Interviewer: A tryptophan sits in a loop of this site, near a hydrophobic patch and several acidic side chains. The target is a DUF551 domain-containing protein from Clostridia, and the design is a 63-residue minibinder.

The target sequence: MDRLTIPDVPIEGGMRRPVVDVMAVREEAMTIYWALKKYEDTGLTPEEIREIDRLFAEKCGCSGWIPVEKRLPEKTGDYWVAMRHLDGNITTEKMFWRPEWPHEDAWKEVVVAWQPYYCPEPFNPQNKD

The starting binder: NNSYLMYKHYVVVTDKNGNRMLMSVELPEELADSDEAMRKAVRKHFPDGEYTTVHREIVRKKQ

In silico complex, binder last:
Amino acid sequence: MDRLTIPDVPIEGGMRRPVVDVMAVREEAMTIYWALKKYEDTGLTPEEIREIDRLFAEKCGCSGWIPVEKRLPEKTGDYWVAMRHLDGNITTEKMFWRPEWPHEDAWKEVVVAWQPYYCPEPFNPQNKD
Amino acid sequence: NNSYLMYKHYVVVTDKNGNRMLMSVELPEELADSDEAMRKAVRKHFPDGEYTTVHREIVRKKQ
């Protein structure tokens, strides 16, 4: 969706809000109303959208696979790895990572790429339907 | 020339909880095919661990 509003402008020490032309807003009132309704009908607030976007970016990149030469895992847990075998085959394997263990050499040689292990949503008594 | 060969094994270790982990083990050339040496090195970190070698490379070291 293209923007209906002018974004704030970065300035030294913060952001500058645009000057709003009241008559231009009045002319576009129904367009703005229906656009806002589409956003409200998602049931999500801007804060919730930013949090979802942050969590998505944190758990997996745009491609889903993170090259091992770019970075290694930081948190303890399971990960999907693309493991290179001696015969040149690449398989998807589940591997456990702990920061305090000597994994780095082996990952850098054997793993091509990795991504967070996708688990079922944890059981949560407040779970939404 | 003051170089010598080490064999660097890359292994998957499975602990008693079922966690699969990658690690490397360097062994001198004379022990590179020794199961006893390999098991000893792995079990130093994972006493109950079972392992499978995934890959091996030769590393030249200088003294």

How do they meet?

Designer: All structures and outcomes here come from computation, not measurement. The binder's second strand pairs with the backbone of target Phe96, its other strands add side-chain contacts, and its Phe46 rests on that tryptophan, Trp101. Each variant is made from, and compared with, the best design so far, the template.

Interviewer: Do Leu22 to Glu and Phe46 to Met disrupt association?

Designer: Yes, severely, the prediction says. Leu22, on the second strand, nestles among target Met83, Met95, Trp107 and Val110. Burying a charge there is probably costly, though the variant has no reliable pose and the loop changes too.

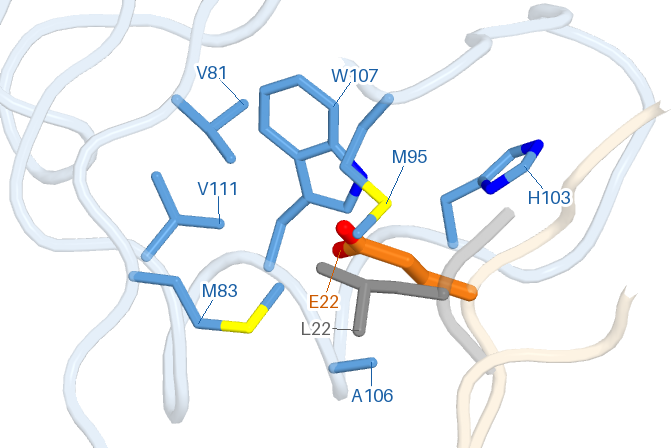
Leu22 to Glu on the template's pose, old side chain gray and new orange, with target residues including Met83, Met95 and Trp107 blue. Only one of the repeated predictions is pictured each time, with dashes for its possible hydrogen bonds; some don't hold up in repeat predictions, and the text doesn't count them.

Interviewer: My colleague thinks Tyr10 to Trp with Arg20 to Asn binds more poorly. Is that true?

Designer: Yes, far more poorly in the prediction, with no convincing placement. First-strand Tyr10 normally lies against the target's helix, while second-strand Arg20 forms a salt bridge with target Glu93. Tryptophan may crowd the helix, and asparagine cannot supply the charge.

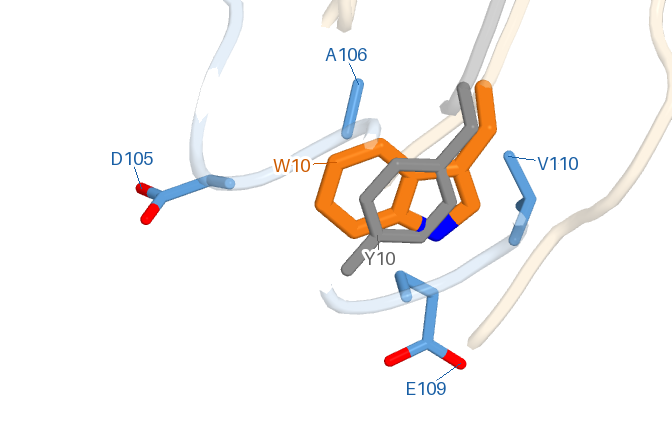
Tyr10 to Trp, with target Ala106, Glu109 and Val110.

Interviewer: How would you describe the impact of Arg20 to Lys with Tyr51 to Ile?

Designer: Negative, by the prediction. Lysine keeps the salt bridge but loses the hydrogen bond to target Lys94's backbone, so arginine's broader tip may fit better. Position 51, on the third strand, makes no lasting contact either way, but could affect the fold.

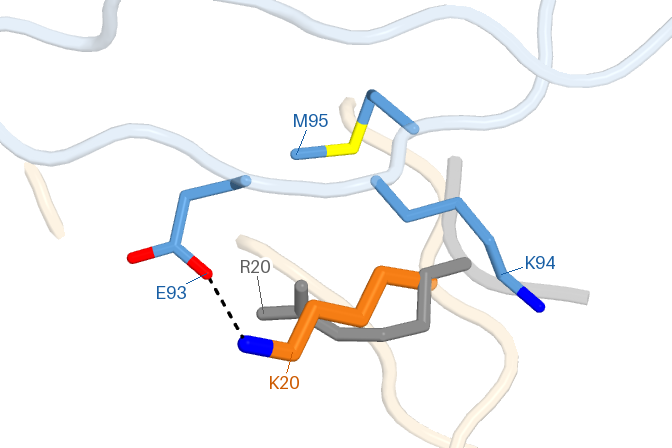
Arg20 to Lys, with target Glu93, Lys94 and Met95.

Interviewer: Which way does affinity move with Lys8 to Leu, Arg20 to Val and Met23 to Glu?

Designer: Predicted affinity falls steeply, and no dependable complex emerges. Leucine and valine cannot replace the salt bridges to target Asp105 and Glu93. Met23 only grazes the target, but glutamate there brings negative charge toward an acidic surface. Any of these could contribute.

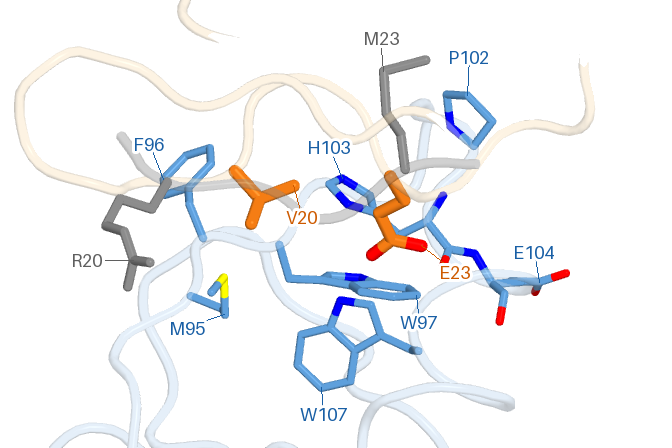
Arg20 to Val and Met23 to Glu on the template's pose, with target Met95, Phe96 and His103.

Interviewer: We are deciding what to keep. Should Leu22 to Ala with Phe46 to Met bind worse?

Designer: No, predicted binding is about the same, and the template stays. Ala22 touches target Ala106 and Val110, Met46 lets go of target Trp101, and binder Met23 and Ser24 pick up target His103. Since Met46 is tolerated here, the earlier collapse points to Glu22.

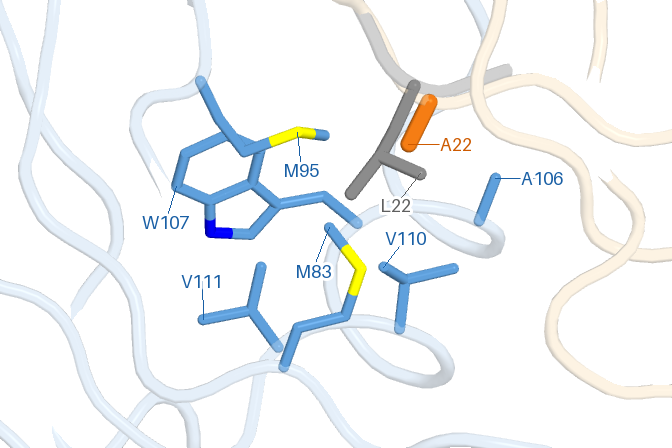
Leu22 to Ala, with target Met83, Ala106 and Val110.

Interviewer: Does Arg20 to Thr with Leu22 to Ala disrupt association?

Designer: Yes, modelled association weakens. Thr20 keeps the backbone pairing and the hydrogen bond to target Lys94, but loses target Glu93 and Met95. With Ala22 tolerated in the previous variant, threonine is the likelier cause.

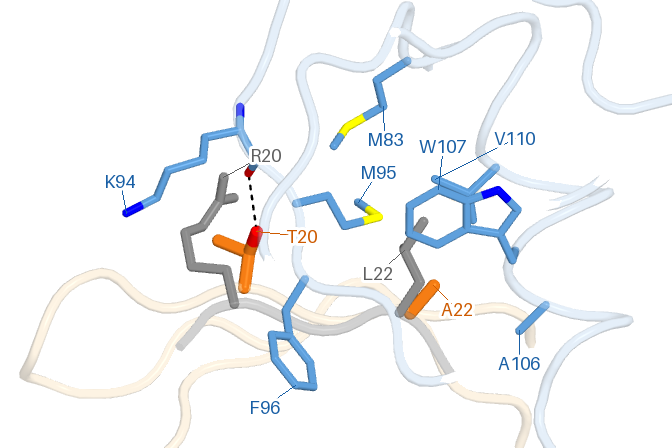
Leu22 to Ala and Arg20 to Thr, with target Lys94, Met95 and Val110.

Interviewer: Is my colleague right that Glu57 to Tyr with Ile58 to Arg binds more poorly?

Designer: No, it is predicted to bind more strongly, and it becomes the template. On the third strand, Glu57 sits near target Glu109, like charge against like. Tyrosine instead packs against target Met83, His85 and Val110, while Arg58, replacing an uninvolved isoleucine, forms a salt bridge with Glu109, as does binder Arg60. Exchanging repulsion for attraction plausibly helps, though the mutations share the credit.

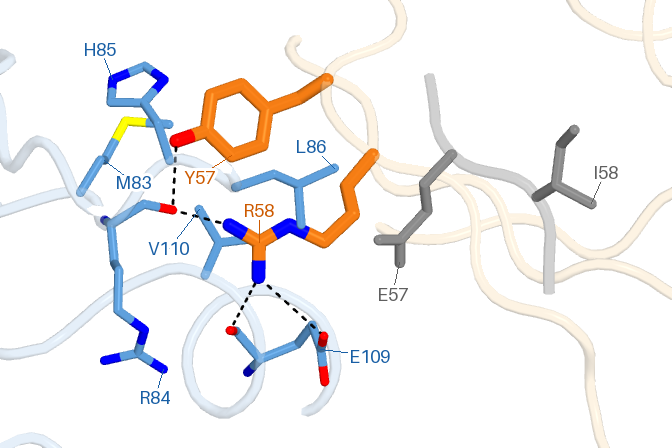
Glu57 to Tyr and Ile58 to Arg, the old binder overlaid on the new pose, with target Arg84, His85 and Glu109.

Interviewer: What is the impact of Tyr10 to Arg with Tyr57 to Arg?

Designer: Negative, as computed. Both arginines form salt bridges with target Glu109, but position 57 gives up its packing and hydrogen bonds, and position 10 leaves target Ala106. More charge apparently cannot make up for the rings.

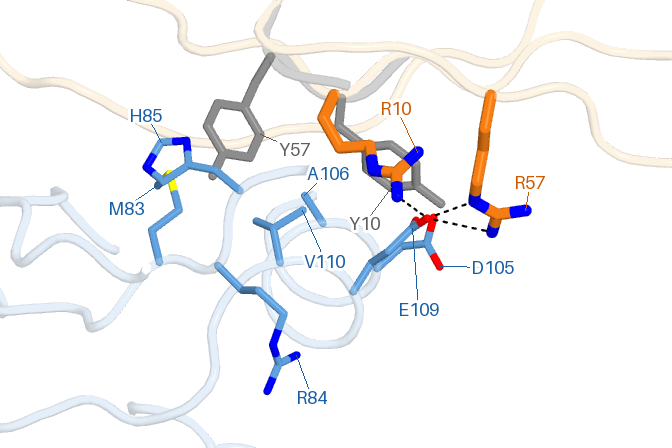
Tyr10 to Arg and Tyr57 to Arg, with target His85, Ala106 and Glu109.

Interviewer: Where does affinity go with Arg20 to Trp and Leu22 to Gln?

Designer: Sharply downward in the prediction, leaving the pose uncertain. Tryptophan cannot pair its way into a salt bridge with target Glu93, and glutamine brings a polar group to where leucine meets target Ala106 and Trp107. Both may hurt.

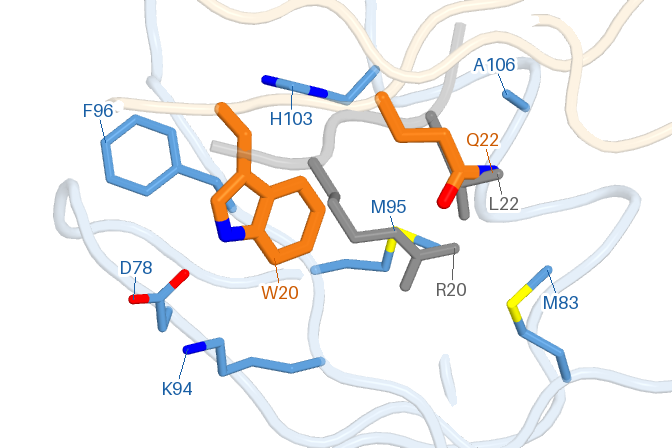
Leu22 to Gln and Arg20 to Trp on the template's pose, with target Met95, Phe96 and Ala106.

Interviewer: Should we expect Arg20 to Lys with Leu22 to Arg to bind worse than the template?

Designer: Yes, it is expected to bind far worse, with no trustworthy arrangement. Lys20 accompanies a smaller loss earlier, so I suspect the added charge in Leu22's hydrophobic surroundings.

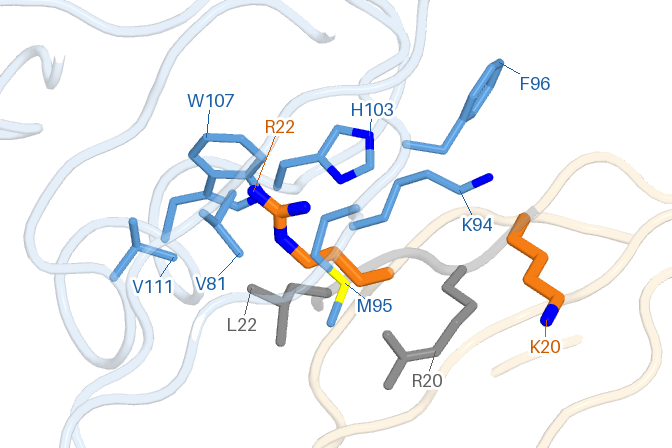
Leu22 to Arg and Arg20 to Lys on the template's pose, with target Met95, Trp107 and Val111.

Interviewer: Do Val12 to Gln, Met21 to Glu and Arg60 to Gln disrupt association?

Designer: Yes, predicted association suffers. Glu21 gains a salt bridge with target Arg98 but loses methionine's contacts with target Trp101 and His103. Gln12 only brushes target Met95, where valine packs, and Gln60 drops the bridge to target Glu109. The losses seem to outweigh the gain.

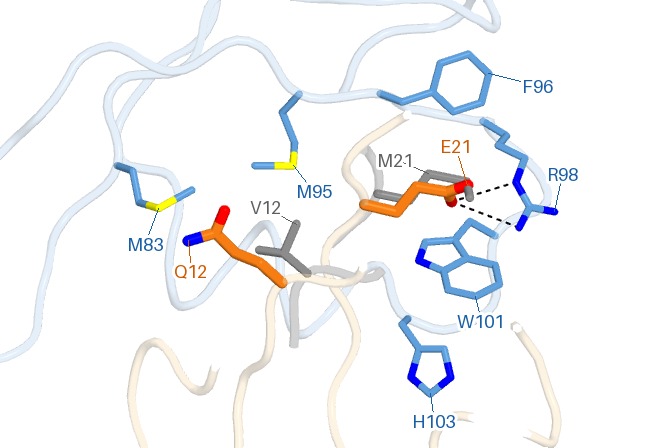
Met21 to Glu and Val12 to Gln, with target Met95, Arg98 and Trp101.

Interviewer: My colleague expects poorer binding from Tyr10 to Ala, Phe46 to Asp and Arg58 to Tyr. Do you agree?

Designer: No, computed binding is comparable, and the template stays. Ala10 surrenders most of its helix contact, and Tyr58 keeps a hydrogen bond to target Glu109 without the salt bridge. Asp46 may compensate, pairing with target Arg98 and hydrogen bonding to target Trp101.

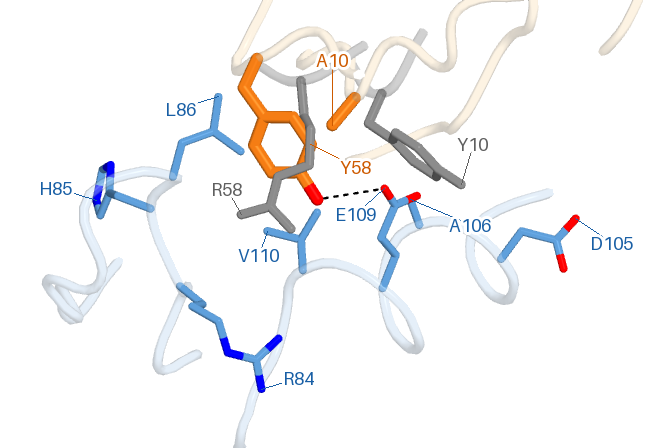
Arg58 to Tyr and Tyr10 to Ala, with target Leu86, Glu109 and Val110.

Interviewer: How would you describe the effect of His45 to Leu with Phe46 to Leu?

Designer: Positive, by the prediction, and both carry forward. Leu45, on the binder's helix, touches target Pro102, and Leu46 touches target Trp101, just as their predecessors do. Leucines may fit these rings more snugly, but the contacts do not really explain the gain.

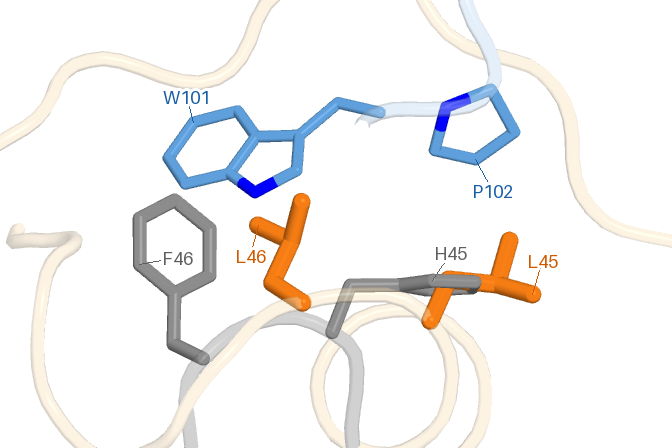
His45 to Leu and Phe46 to Leu, with target Trp101 and Pro102.

Interviewer: Which direction does affinity take with Leu45 to Glu and Arg60 to Glu?

Designer: Downward, as modelled. Glu45 scarcely reaches target Pro102, and Glu60 puts a like charge beside target Glu109 in place of a salt bridge. Lost packing and repulsion could both matter.

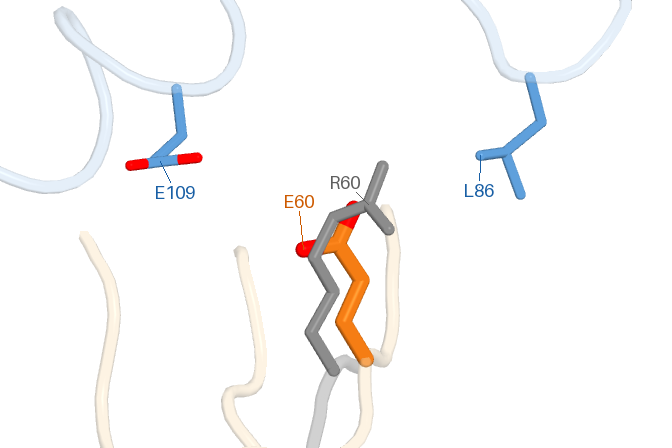
Arg60 to Glu, with target Leu86 and Glu109.

Interviewer: Should a variant with Leu22 to Lys, Leu46 to Met and Arg60 to Lys bind worse?

Designer: Yes, far worse in the prediction, with no credible docking. The mutations at 46 and 60 preserve their general chemistry, so suspicion falls on lysine's charge, where Leu22 lies against target Met95 and Trp107.

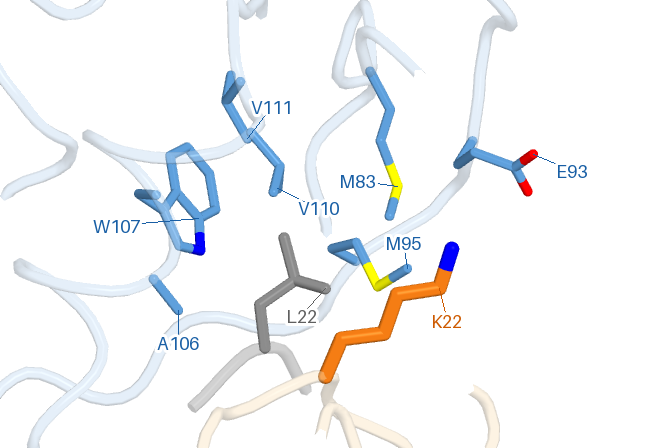
Leu22 to Lys on the template's pose, with target Met83, Met95 and Trp107.

Interviewer: Does Asn19 to Gln with Glu36 to Lys disrupt association?

Designer: No, predicted association is essentially unaffected, and the template stays. Either amide at position 19 rests on target Phe96, and position 36, on the binder's helix, has no steady contact with either charge.

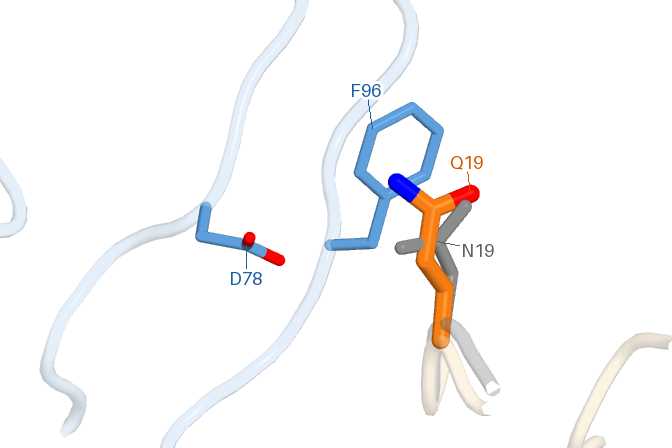
Asn19 to Gln, with target Asp78 and Phe96.

Interviewer: Is it true, as my colleague thinks, that Val11 to Leu, Asn19 to Gln and His55 to Arg weaken binding?

Designer: No, predicted binding strengthens, and this becomes the template. His55 has no lasting contact by this stage, whereas Arg55 forms a salt bridge with target Glu109, hydrogen bonds to target Arg84's backbone and lies against target Leu86 and Val110. Leu11 stays off the interface and Gln19 keeps its contact, so arginine is the likeliest contributor, though it is not isolated.

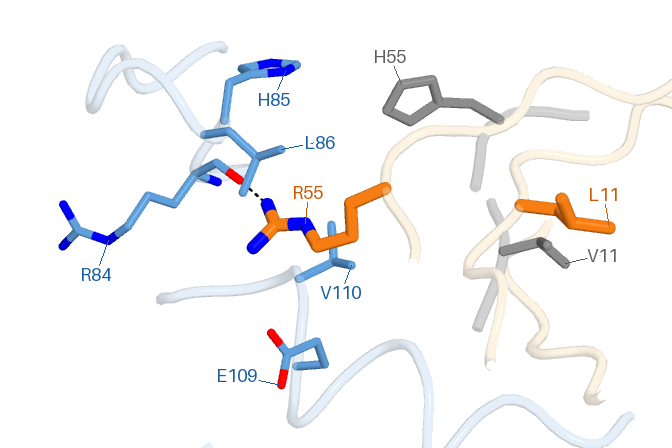
His55 to Arg and Val11 to Leu, the old binder overlaid on the new pose, with target Arg84, Leu86 and Glu109.

Interviewer: What impact do Lys8 to Gln and Arg55 to Glu have?

Designer: A negative one, the prediction says. Gln8 loses the salt bridge to target Asp105, and Glu55 keeps none of arginine's contacts, probably because target Glu109 repels it.

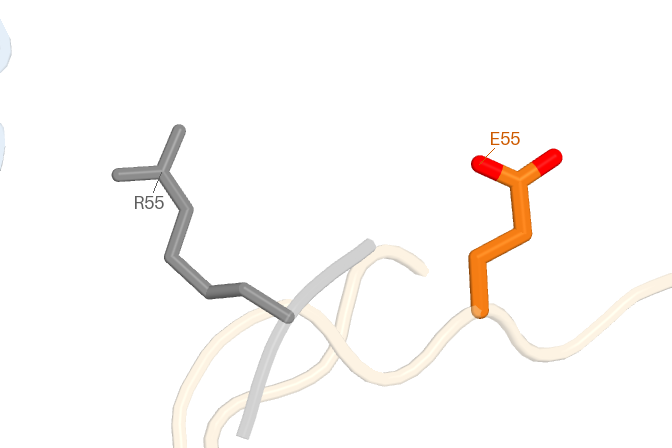
Arg55 to Glu, with the old binder overlaid on the new pose.

Interviewer: Which design is best overall?

Designer: The one carrying Leu11, Gln19, Leu45, Leu46, Arg55, Tyr57 and Arg58. It is predicted to bind far better than the start, with a confidently modelled interface.

Its sequence: NNSYLMYKHYLVVTDKNGQRMLMSVELPEELADSDEAMRKAVRKLLPDGEYTTVRRYRVRKKQ

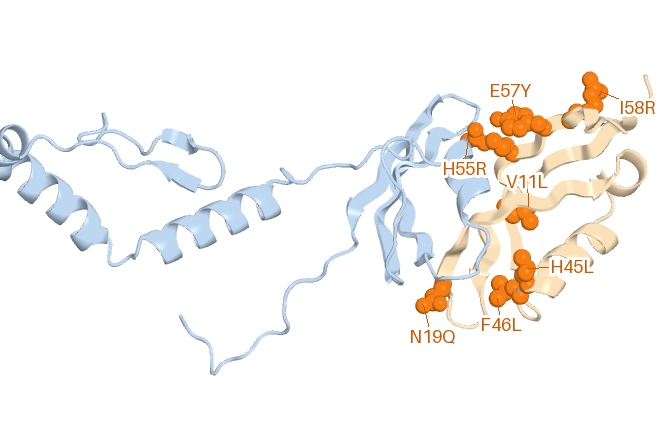
The final complex, target pale blue and binder pale orange, with side chains that differ from the start as orange spheres.

Interviewer: So what does this target want from a binder?

Designer: The predictions favor a strand paired with target Phe96, with binder Arg20 reaching target Glu93 and a nonpolar residue at 22 facing the hydrophobic patch. Leucines at binder 45 and 46 suit target Pro102 and Trp101, although 46 tolerates other chemistry.

They also favor positive charge facing the acidic helix, with binder Lys8 at target Asp105 and binder Arg55 at target Glu109, supported by Tyr57. Binder Arg58 and Arg60 reach Glu109 in earlier templates but not in the final pose, so its partner can vary.

Avoid replacing Arg20, putting charged or polar side chains at 22, or placing acids at 55, 57 or 60. Avoid, too, trading both Tyr10 and Tyr57 for arginines, since charge appears to help most when packing is preserved.